Target, a bacterial DNA starvation/stationary phase protection protein: MISKPERAATNGRVTRFPIALDVAVCAASVENLNQLLADTISLRDLYKKHHWQVSGPTFYQLHLLFDKHFGEQSELVDEIAERIQTLGGVSIAVAHDVAETTLIPRAPRARDEASVQITRLLHAHEIVLDEARAMARQAAAAGDDGTNDLLVSDVIRTNERQVWFIAEHLVGDGAGR

Starting binder, a 66-residue minibinder: VSLRALLRLDWDSLEFQKNFVKVLEAVAEKNPGAVSYFFRFRREAKKSGKSPEEAAEEFERALREQ

The predicted pose of the binder on its target:
Amino acid sequence: MISKPERAATNGRVTRFPIALDVAVCAASVENLNQLLADTISLRDLYKKHHWQVSGPTFYQLHLLFDKHFGEQSELVDEIAERIQTLGGVSIAVAHDVAETTLIPRAPRARDEASVQITRLLHAHEIVLDEARAMARQAAAAGDDGTNDLLVSDVIRTNERQVWFIAEHLVGDGAGR
Amino acid sequence: VSLRALLRLDWDSLEFQKNFVKVLEAVAEKNPGAVSYFFRFRREAKKSGKSPEEAAEEFERALREQ
């Protein structure tokens, strides 16, 4: 049987750096992290949109909270992008590439009530958390401990805490009357 | 819902995202190595303009070959 050209299909499109990880493992992590990067950029920008547009009785705390969360997502964006580069990949960055890649639904241009803004953010967080958990399982199985640790310690924990802080605003009549 | 049915949805819709998550969790649980492959197929299919049916068929074929 004549071997098919392995050379034809399977390059990881990564530059090889001497980090003691298989190139195939690096390429797989780069693919995952670019998806996560697109979704994190989208979530970050969604927080900034709502920071600008929020109104109503909870304006003061949400205006400040949403911008704090924007800053935390901005830190994750940089950590994810630099891990991609460390693995020999090329991070996405520009708006056109993010829009083509992201799983985060496009928000309407219209201004929304705070409860709608929070629900939209919670849905985006769920997408990010679900994919981050799946990506962490792949990284662990492949021996990419650095990517697994970034996902578990930074991405997942930050997103879980942000969910907690905004979801509490939707808890029944308890504090709100 | 089947992978083929999922890939026929509007890929920007909330319905797609909700069903995609369920499929992704199942893929990761059974074969973690397929997670990055699934995202690669989605990205390439969108850029190439492939129909949702073509994308689903290619991914299902790739999974069978593992």
């Amino acid at each position: 049987m004549i071997s098919k050209p392995e050379r034809a299909a399977t390059n990881g499109r990564v530059t090889r750096f001497p980090i003691a990880l298989d190139v195939a493992v690096c390429a797989a992590s780069v693919e995952n992290l670019n998806q996560l990067l697109a979704d994190t950029i989208s979530l970050r920008d969604l927080y900034k949109k709502h920071h600008w547009q929020v109104s109503g009785p909870t304006f003061y705390q949400l205006h400040l909270l949403f911008d704090k969360h924007f800053g935390e997502q901005s830190e994750l964006v940089d950590e994810i992008a630099e891990r991609i580069q460390t693995l020999g990949g090329v991070s996405i960055a520009v708006a056109h590439d993010v829009a083509e890649t992201t799983l985060i639904p496009r928000a309407p241009r219209a201004r929304d009530e705070a409860s709608v803004q929070i629900t939209r953010l919670l849905h985006a967080h769920e997408i990010v958390l679900d994919e981050a958990r799946a990506m962490a399982r792949q990284a662990a199985a492949a021996g990419d401990d650095g990517t697994n640790d970034l996902l578990v310690s930074d991405v997942i924990r930050t997103n879980e805490r942000q969910v907690w802080f905004i979801a509490e605003h939707l808890v029944g009549d308890g504090a709100g009357r | 819902v089947s992978l083929r049915a999922l890939l026929r949805l509007d890929w920007d819709s909330l319905e797609f995202q909700k069903n995609f998550v369920k499929v992704l969790e199942a893929v990761a649980e059974k074969n973690p190595g397929a997670v990055s492959y699934f995202f690669r197929f989605r990205r390439e299919a969108k850029k190439s303009g492939k129909s949702p049916e073509e994308a689903a068929e290619e991914f299902e074929r790739a999974l069978r070959e593992q």

The site on the target spans helical residues, including Glu31, Asn32, Gln35 and a stretch from Glu126 to Gln138, and a loop running from Thr102 to Pro105. The binder faces it with its second and third helices. Every structure and effect reported here is computed rather than measured. Each step is compared with the parent sequence, the best design up to that point.

Step 1 changes binder Ser36 to Thr and Arg42 to Val. Predicted binding falls sharply, and no reliable pose emerges. In the parent, Ser36 hydrogen bonds with target Asn32 and Gln138, and Arg42 with the backbone of target Thr101. Either replacement could be responsible, and neither is kept.

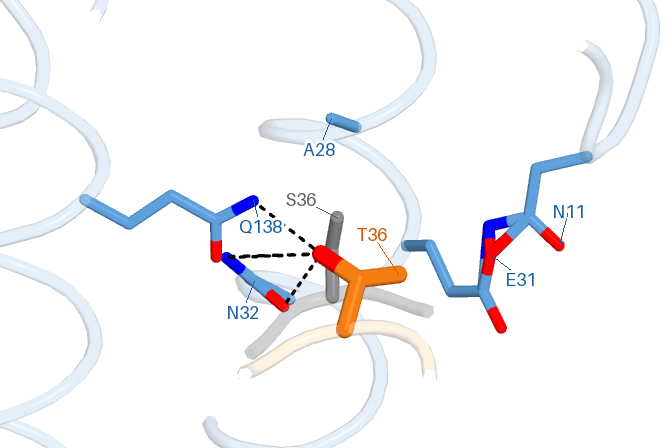
Ser36 to Thr near target Glu31, Asn32 and Gln138, with the old side chain gray, the new one orange and target residues blue. Throughout, dashed lines are the polar contacts of just the one model drawn; the text follows the consensus of the predictions, so the two can differ.

Step 2 changes Arg43 to Met. Predicted affinity drops steeply, and the binder's placement becomes uncertain. Arg43 forms a salt bridge with target Glu31. Methionine is long but uncharged, so the result suggests that this pairing helps anchor the third helix.

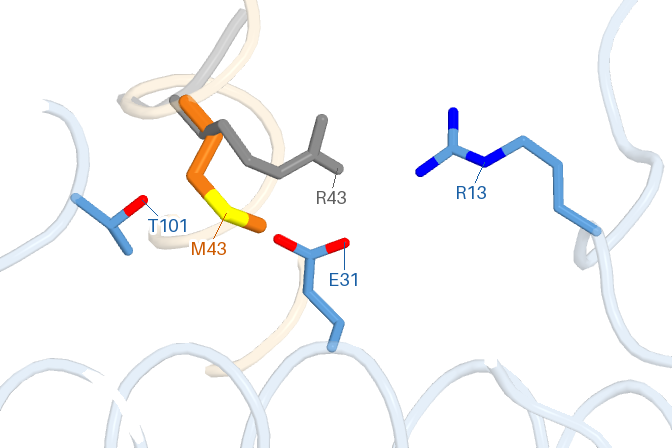
Arg43 to Met, laid onto the parent pose, with target Arg13, Glu31 and Thr101.

Step 3 changes Asp12 to Glu and Lys46 to Gln. The pair is likely a major setback, yielding no dependable complex. Asp12 lies in a binder loop without steady target contact, whereas Lys46 hydrogen bonds to the backbone of target Glu100. A shorter, neutral glutamine may not sustain that bond, but the two effects cannot be separated.

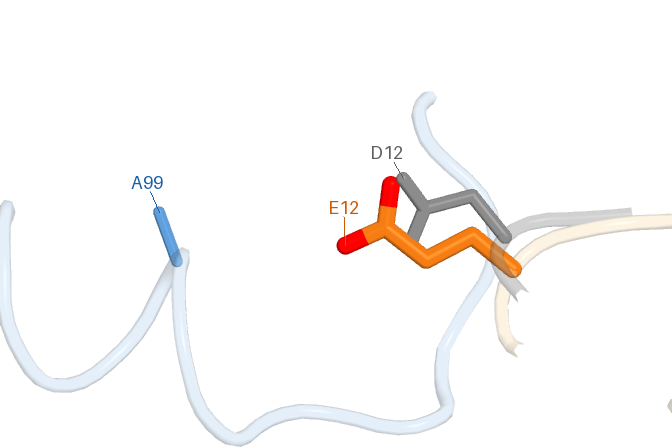
Asp12 to Glu, laid onto the parent pose, with target Ala99.

Step 4 changes Asp12 to Ser and Pro32 to Met. The modelled complex seems much more loosely bound and has no well-defined arrangement. Pro32, at the start of the third helix, rests against target Gln138 and Ala141. Methionine gives up its compact, rigid ring, although the loop replacement may also contribute.

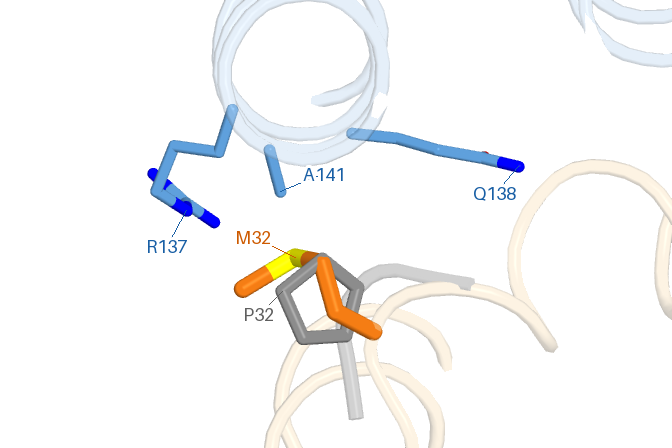
Pro32 to Met beside target Arg137, Gln138 and Ala141.

Step 5 changes Glu25 to Arg. This variant is predicted to bind the target more strongly. Glu25, on the second helix, places a negative charge near target Asp130. Arginine instead lies against Asp130 and forms a salt bridge with it, and binder Val21 gains contact with target Ile127. Turning repulsion into attraction apparently outweighs the new proximity of like charges at target Arg133. The variant becomes the parent sequence.

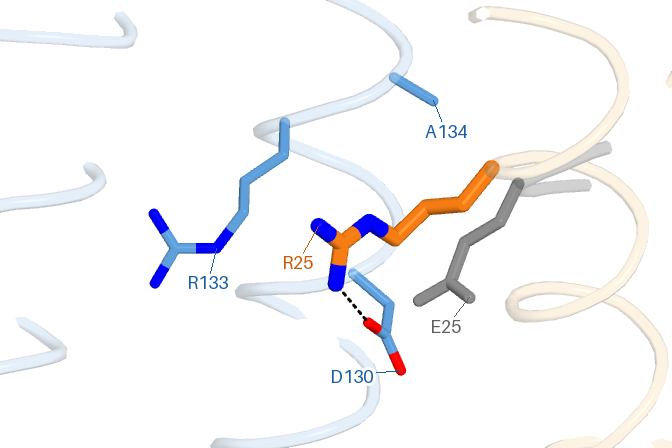
Glu25 to Arg with target Asp130, Arg133 and Ala134.

Step 6 changes Ser36 to Thr on its own, and the computed interaction weakens. Threonine still touches target Ala28 and Glu31 and hydrogen bonds with Asn32 and Gln138. However, binder Arg40 trades a backbone hydrogen bond to target Glu31 for a salt bridge, and binder Lys46 loses its bond to target Glu100. The added methyl group may nudge the helix out of its preferred position. Serine stays.

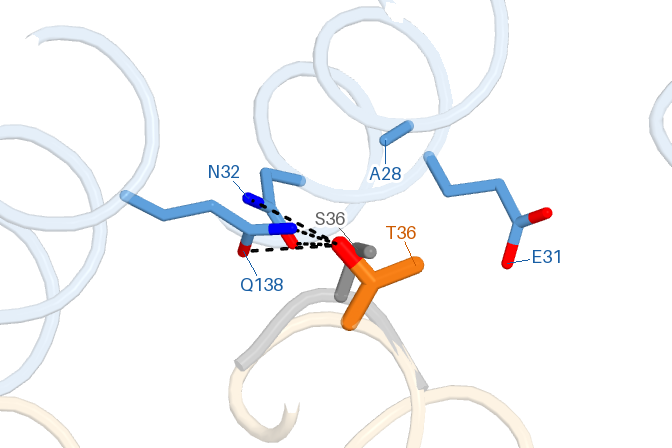
Ser36 to Thr among target Ala28, Glu31, Asn32 and Gln138.

Step 7 changes Gln17 to Met and Leu24 to Trp. Predicted binding goes down markedly, with no trustworthy pose. In the parent, these second-helix residues touch target Leu103 and Ala134, respectively. Tryptophan may be too large for the space beside Ala134, but its effect is not isolated.

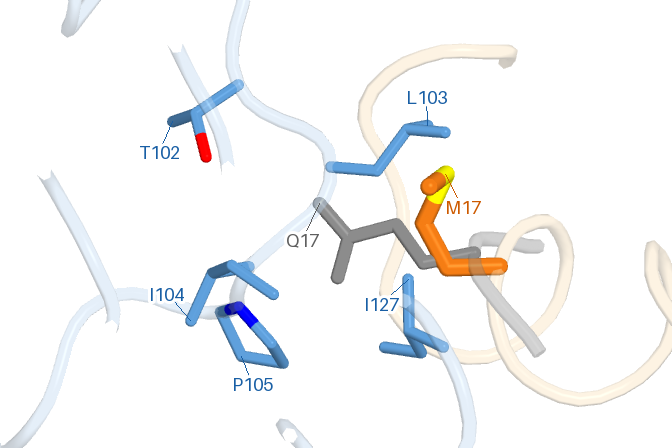
Gln17 to Met, laid onto the parent pose, with target Thr102 through Pro105 and Ile127.

Step 8 changes Arg42 to Val alone. Predicted affinity stays about the same. Arginine hydrogen bonds to the backbone of target Thr101 and Thr102 and lies against Leu103, which valine only grazes. The binder shifts, and its Asp12, Leu14 and Gln17 find new contacts with target Arg106, His123 and Ile127, perhaps offsetting the loss. The parent retains Arg42.

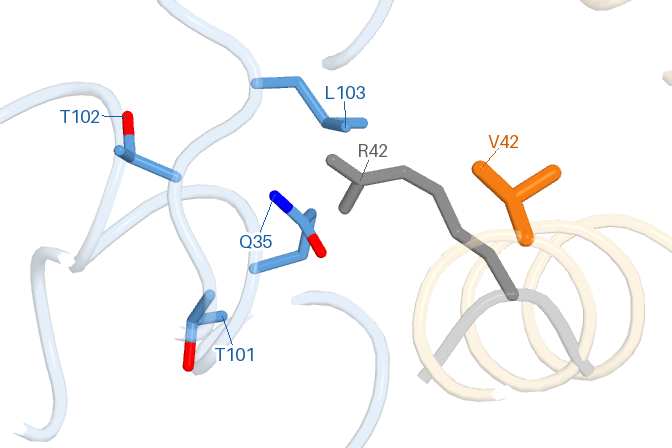
Arg42 to Val with target Gln35, Thr101, Thr102 and Leu103.

Step 9 changes Glu29 to Ala and Pro32 to Met. This is likely a large setback, and the pose is unresolved. Alanine cannot make the salt bridge that Glu29 forms with target Arg137, and the proline beside target Gln138 and Ala141 is also removed. Both variants carrying Met32 fare badly, though each has a second replacement.

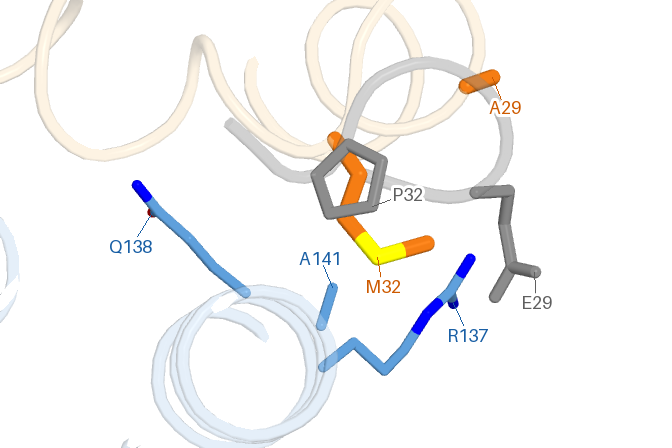
Pro32 to Met and Glu29 to Ala near target Arg137, Gln138 and Ala141.

Step 10 changes Leu24 to Phe and Arg43 to Lys. The complex seems far more loosely bound in the prediction, which settles on no clear pose. Phenylalanine adds bulk near target Ala134. Lysine preserves the charge facing target Glu31 but lacks arginine's reach and broad hydrogen-bonding group. Either could account for the decline.

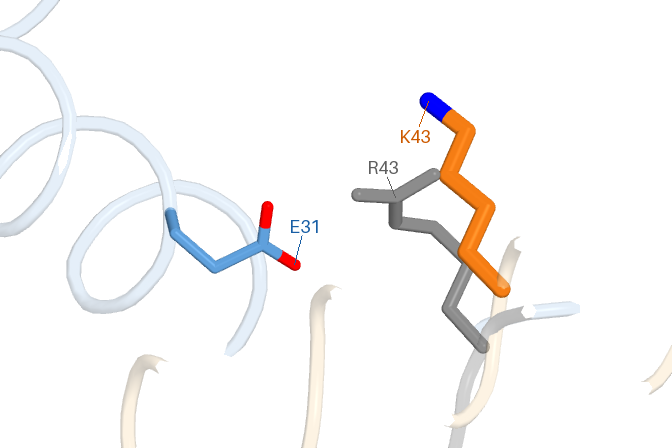
Arg43 to Lys, laid onto the parent pose, with target Glu31.

Step 11 changes Glu29 to Asp. All told, the variant is expected to bind about as well as the parent. The shorter acid still pairs with target Arg137, suggesting that either length serves here, although binder Leu24 loses contact with target Ala134. Glu29 is retained.

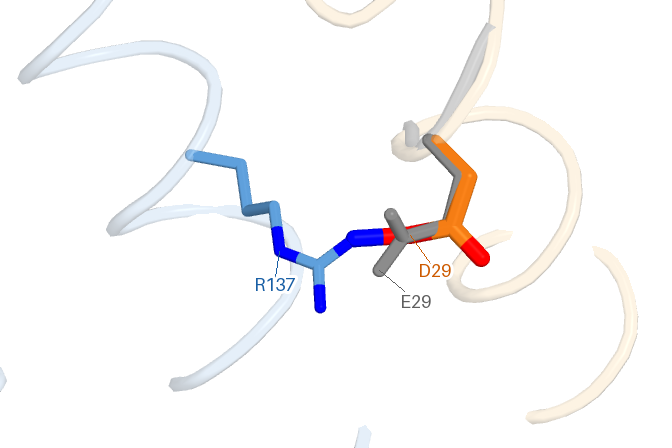
Glu29 to Asp with target Arg137.

Step 12 changes Gln17 to Tyr, and the modelled interaction weakens. Glutamine sits against target Leu103, whereas tyrosine touches target Ile127 and hydrogen bonds to its backbone. Binder Ser36 and Lys46 meanwhile lose bonds to target Asn32 and Glu100. The new contact seems not to repay the looser hold on the loop, and the replacement is dropped.

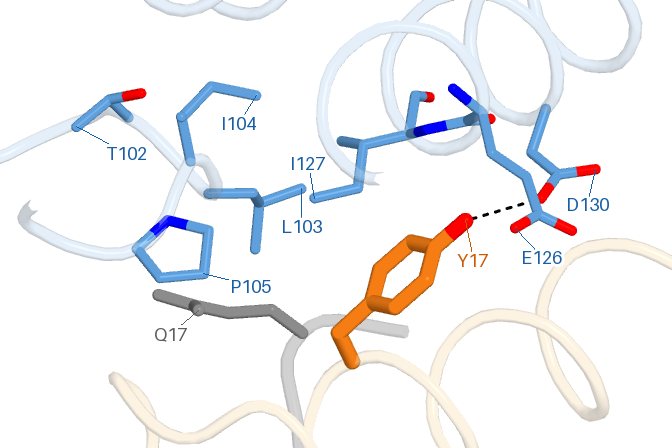
Gln17 to Tyr with the target's Thr102 to Pro105 loop, Glu126, Ile127 and Asp130.

Step 13 changes Phe39 to Met. Predicted binding declines sharply, leaving no credible pose. Phe39, midway along the third helix, lies against target Gln35 and Met135. A flexible methionine probably cannot reproduce the broad, flat surface of the ring.

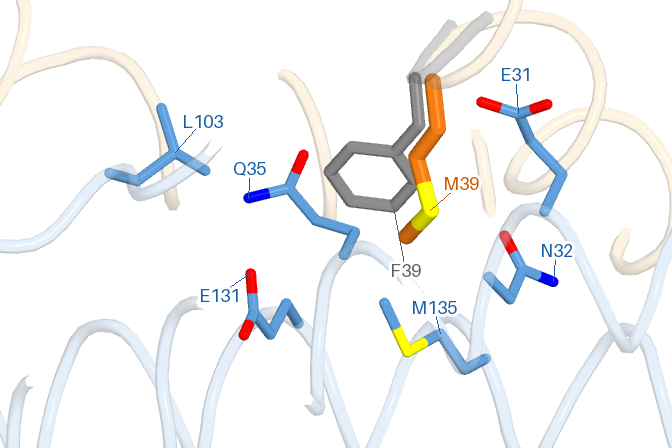
Phe39 to Met, laid onto the parent pose, with target Asn32, Gln35, Leu103 and Met135.

Step 14 changes Pro32 to Leu. Predicted affinity goes down. Leucine keeps contact with target Gln138 but exchanges Ala141 for Arg137, while binder Ala28 and Val21 lose target Ala134 and Ile127. As the methionine variants also suggest, a larger, more flexible residue may seat this end of the helix less well. Proline stays.

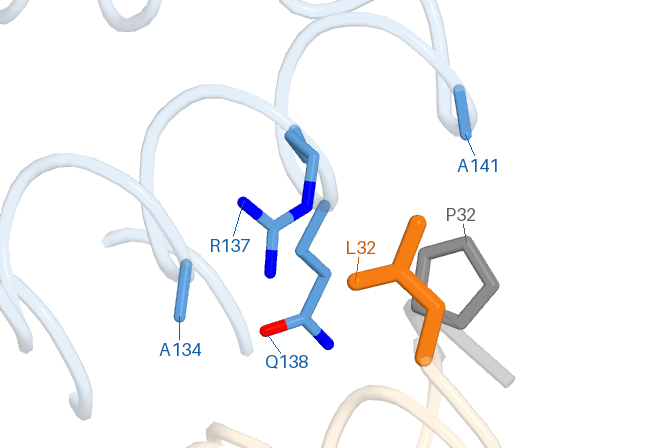
Pro32 to Leu with target Ala134, Arg137, Gln138 and Ala141.

Step 15 changes Gln17 to Lys and Lys47 to Val. Together they are likely an improvement. Lysine keeps the contact with target Leu103 and extends to Pro105, plausibly laying its long hydrocarbon stem along the loop. Position 47 has no steady target contact before or after, but an indirect effect remains possible, so the gain belongs to the pair. Both enter the parent sequence.

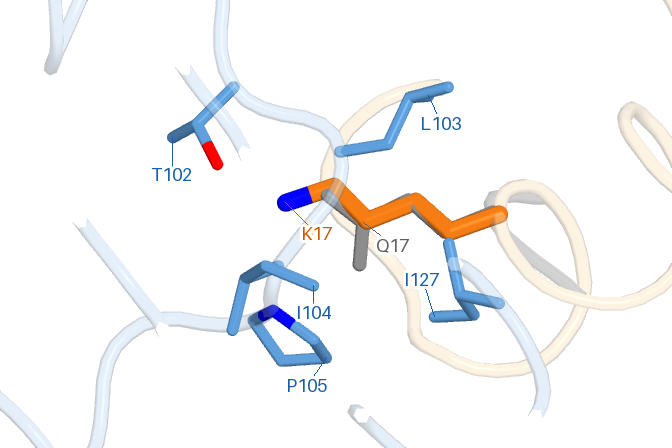
Gln17 to Lys with target Thr102 through Pro105 and Ile127.

Step 16 changes Phe39 to Leu. The predicted complex seems much more loosely bound, with no secure placement. In this parent the ring touches target Asn32, Gln35 and Met135. Leucine, like methionine, is hydrophobic, so the two results imply that the ring's size and shape matter as well.

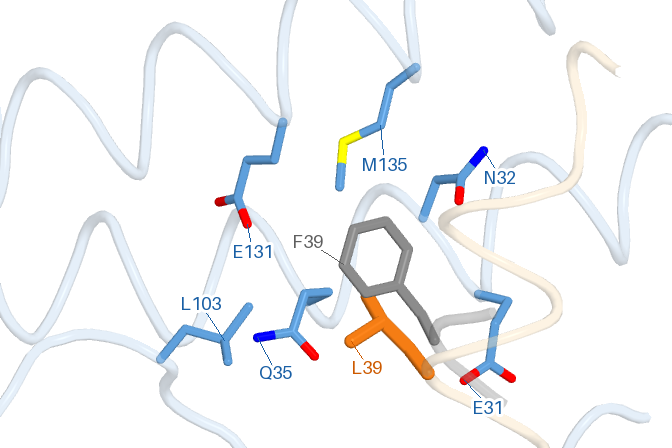
Phe39 to Leu, laid onto the parent pose, with target Asn32, Gln35, Leu103 and Met135.

Step 17 changes Phe20 to Tyr. The variant is computed to bind the target more strongly. Phenylalanine touches only target Leu103. Tyrosine keeps that contact, adds Ile127 and Glu131, and hydrogen bonds to Glu131. Binder Phe16 and Lys17 also gain contacts with the target loop, although binder Lys22 loses a salt bridge to target Glu126. The hydroxyl appears to suit a spot where hydrophobic surface borders an acid, and Tyr20 joins the parent sequence.

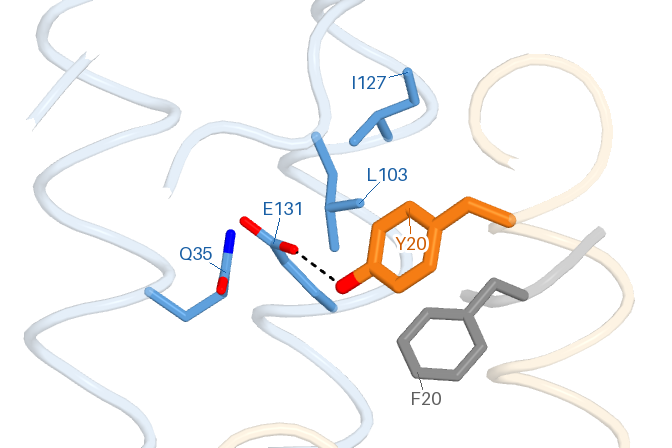
Phe20 to Tyr with target Gln35, Leu103, Ile127 and Glu131.

Step 18 changes Val21 to Leu and Ser36 to Thr. The predicted interaction weakens greatly. Leucine touches the same target residues as valine, Ile127 and Asp130, and threonine still bonds with target Asn32 and Gln138. Yet binder Phe16, Lys17 and Tyr20 lose contacts with target Leu103, Thr102 and Ile127, respectively. Added bulk may displace the second helix. Thr36 is unfavorable alone in step 6, but the share due to Leu21 is unknown. Neither is kept.

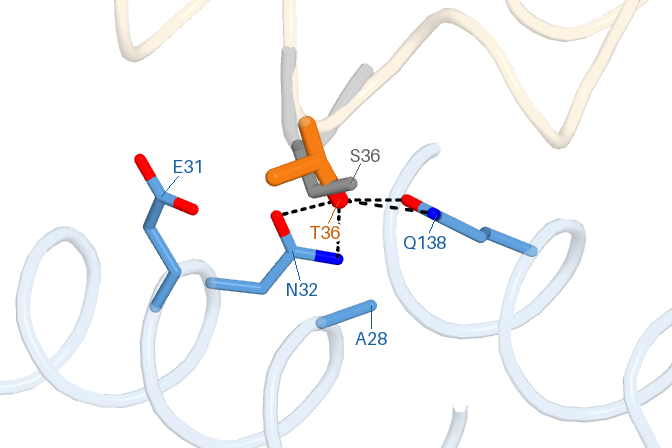
Ser36 to Thr with target Ala28, Glu31, Asn32 and Gln138.

The best design is the step 17 variant, which carries Lys17, Tyr20, Arg25 and Val47. It has a confidently modelled interface and is predicted to bind far better than the starting binder.

Final sequence: VSLRALLRLDWDSLEFKKNYVKVLRAVAEKNPGAVSYFFRFRREAKVSGKSPEEAAEEFERALREQ

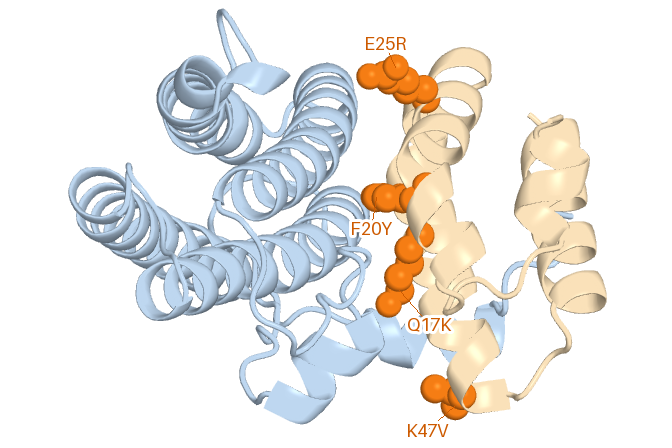
The whole final complex, with the target pale blue, the binder pale orange and side chains that differ from the start as orange spheres.

The predictions favor a binder that answers this target's acids while covering the hydrophobic surface around its Leu103 and Ile127. On the binder's second helix, that means arginine at 25 for target Glu126 and Asp130, and tyrosine at 20 to span target Leu103, Ile127 and Glu131. Lysine at 17 lies along the target loop, though its benefit is seen only together with Val47. On the third helix, the predictions favor proline at 32, a small serine at 36, a phenylalanine ring at 39 against target Gln35 and Met135, and arginine at 43 for target Glu31. Position 42 tolerates valine with a shifted pose, and position 29 accepts either acid.

The predictions disfavor an acid facing target Asp130 and, in the binder, tyrosine at 17, extra bulk at 32 or 36, aliphatic side chains at 39 and loss of the charge at 43. Larger residues at 21 and 24 and glutamine at 46 also warrant caution, although these appear only in paired replacements.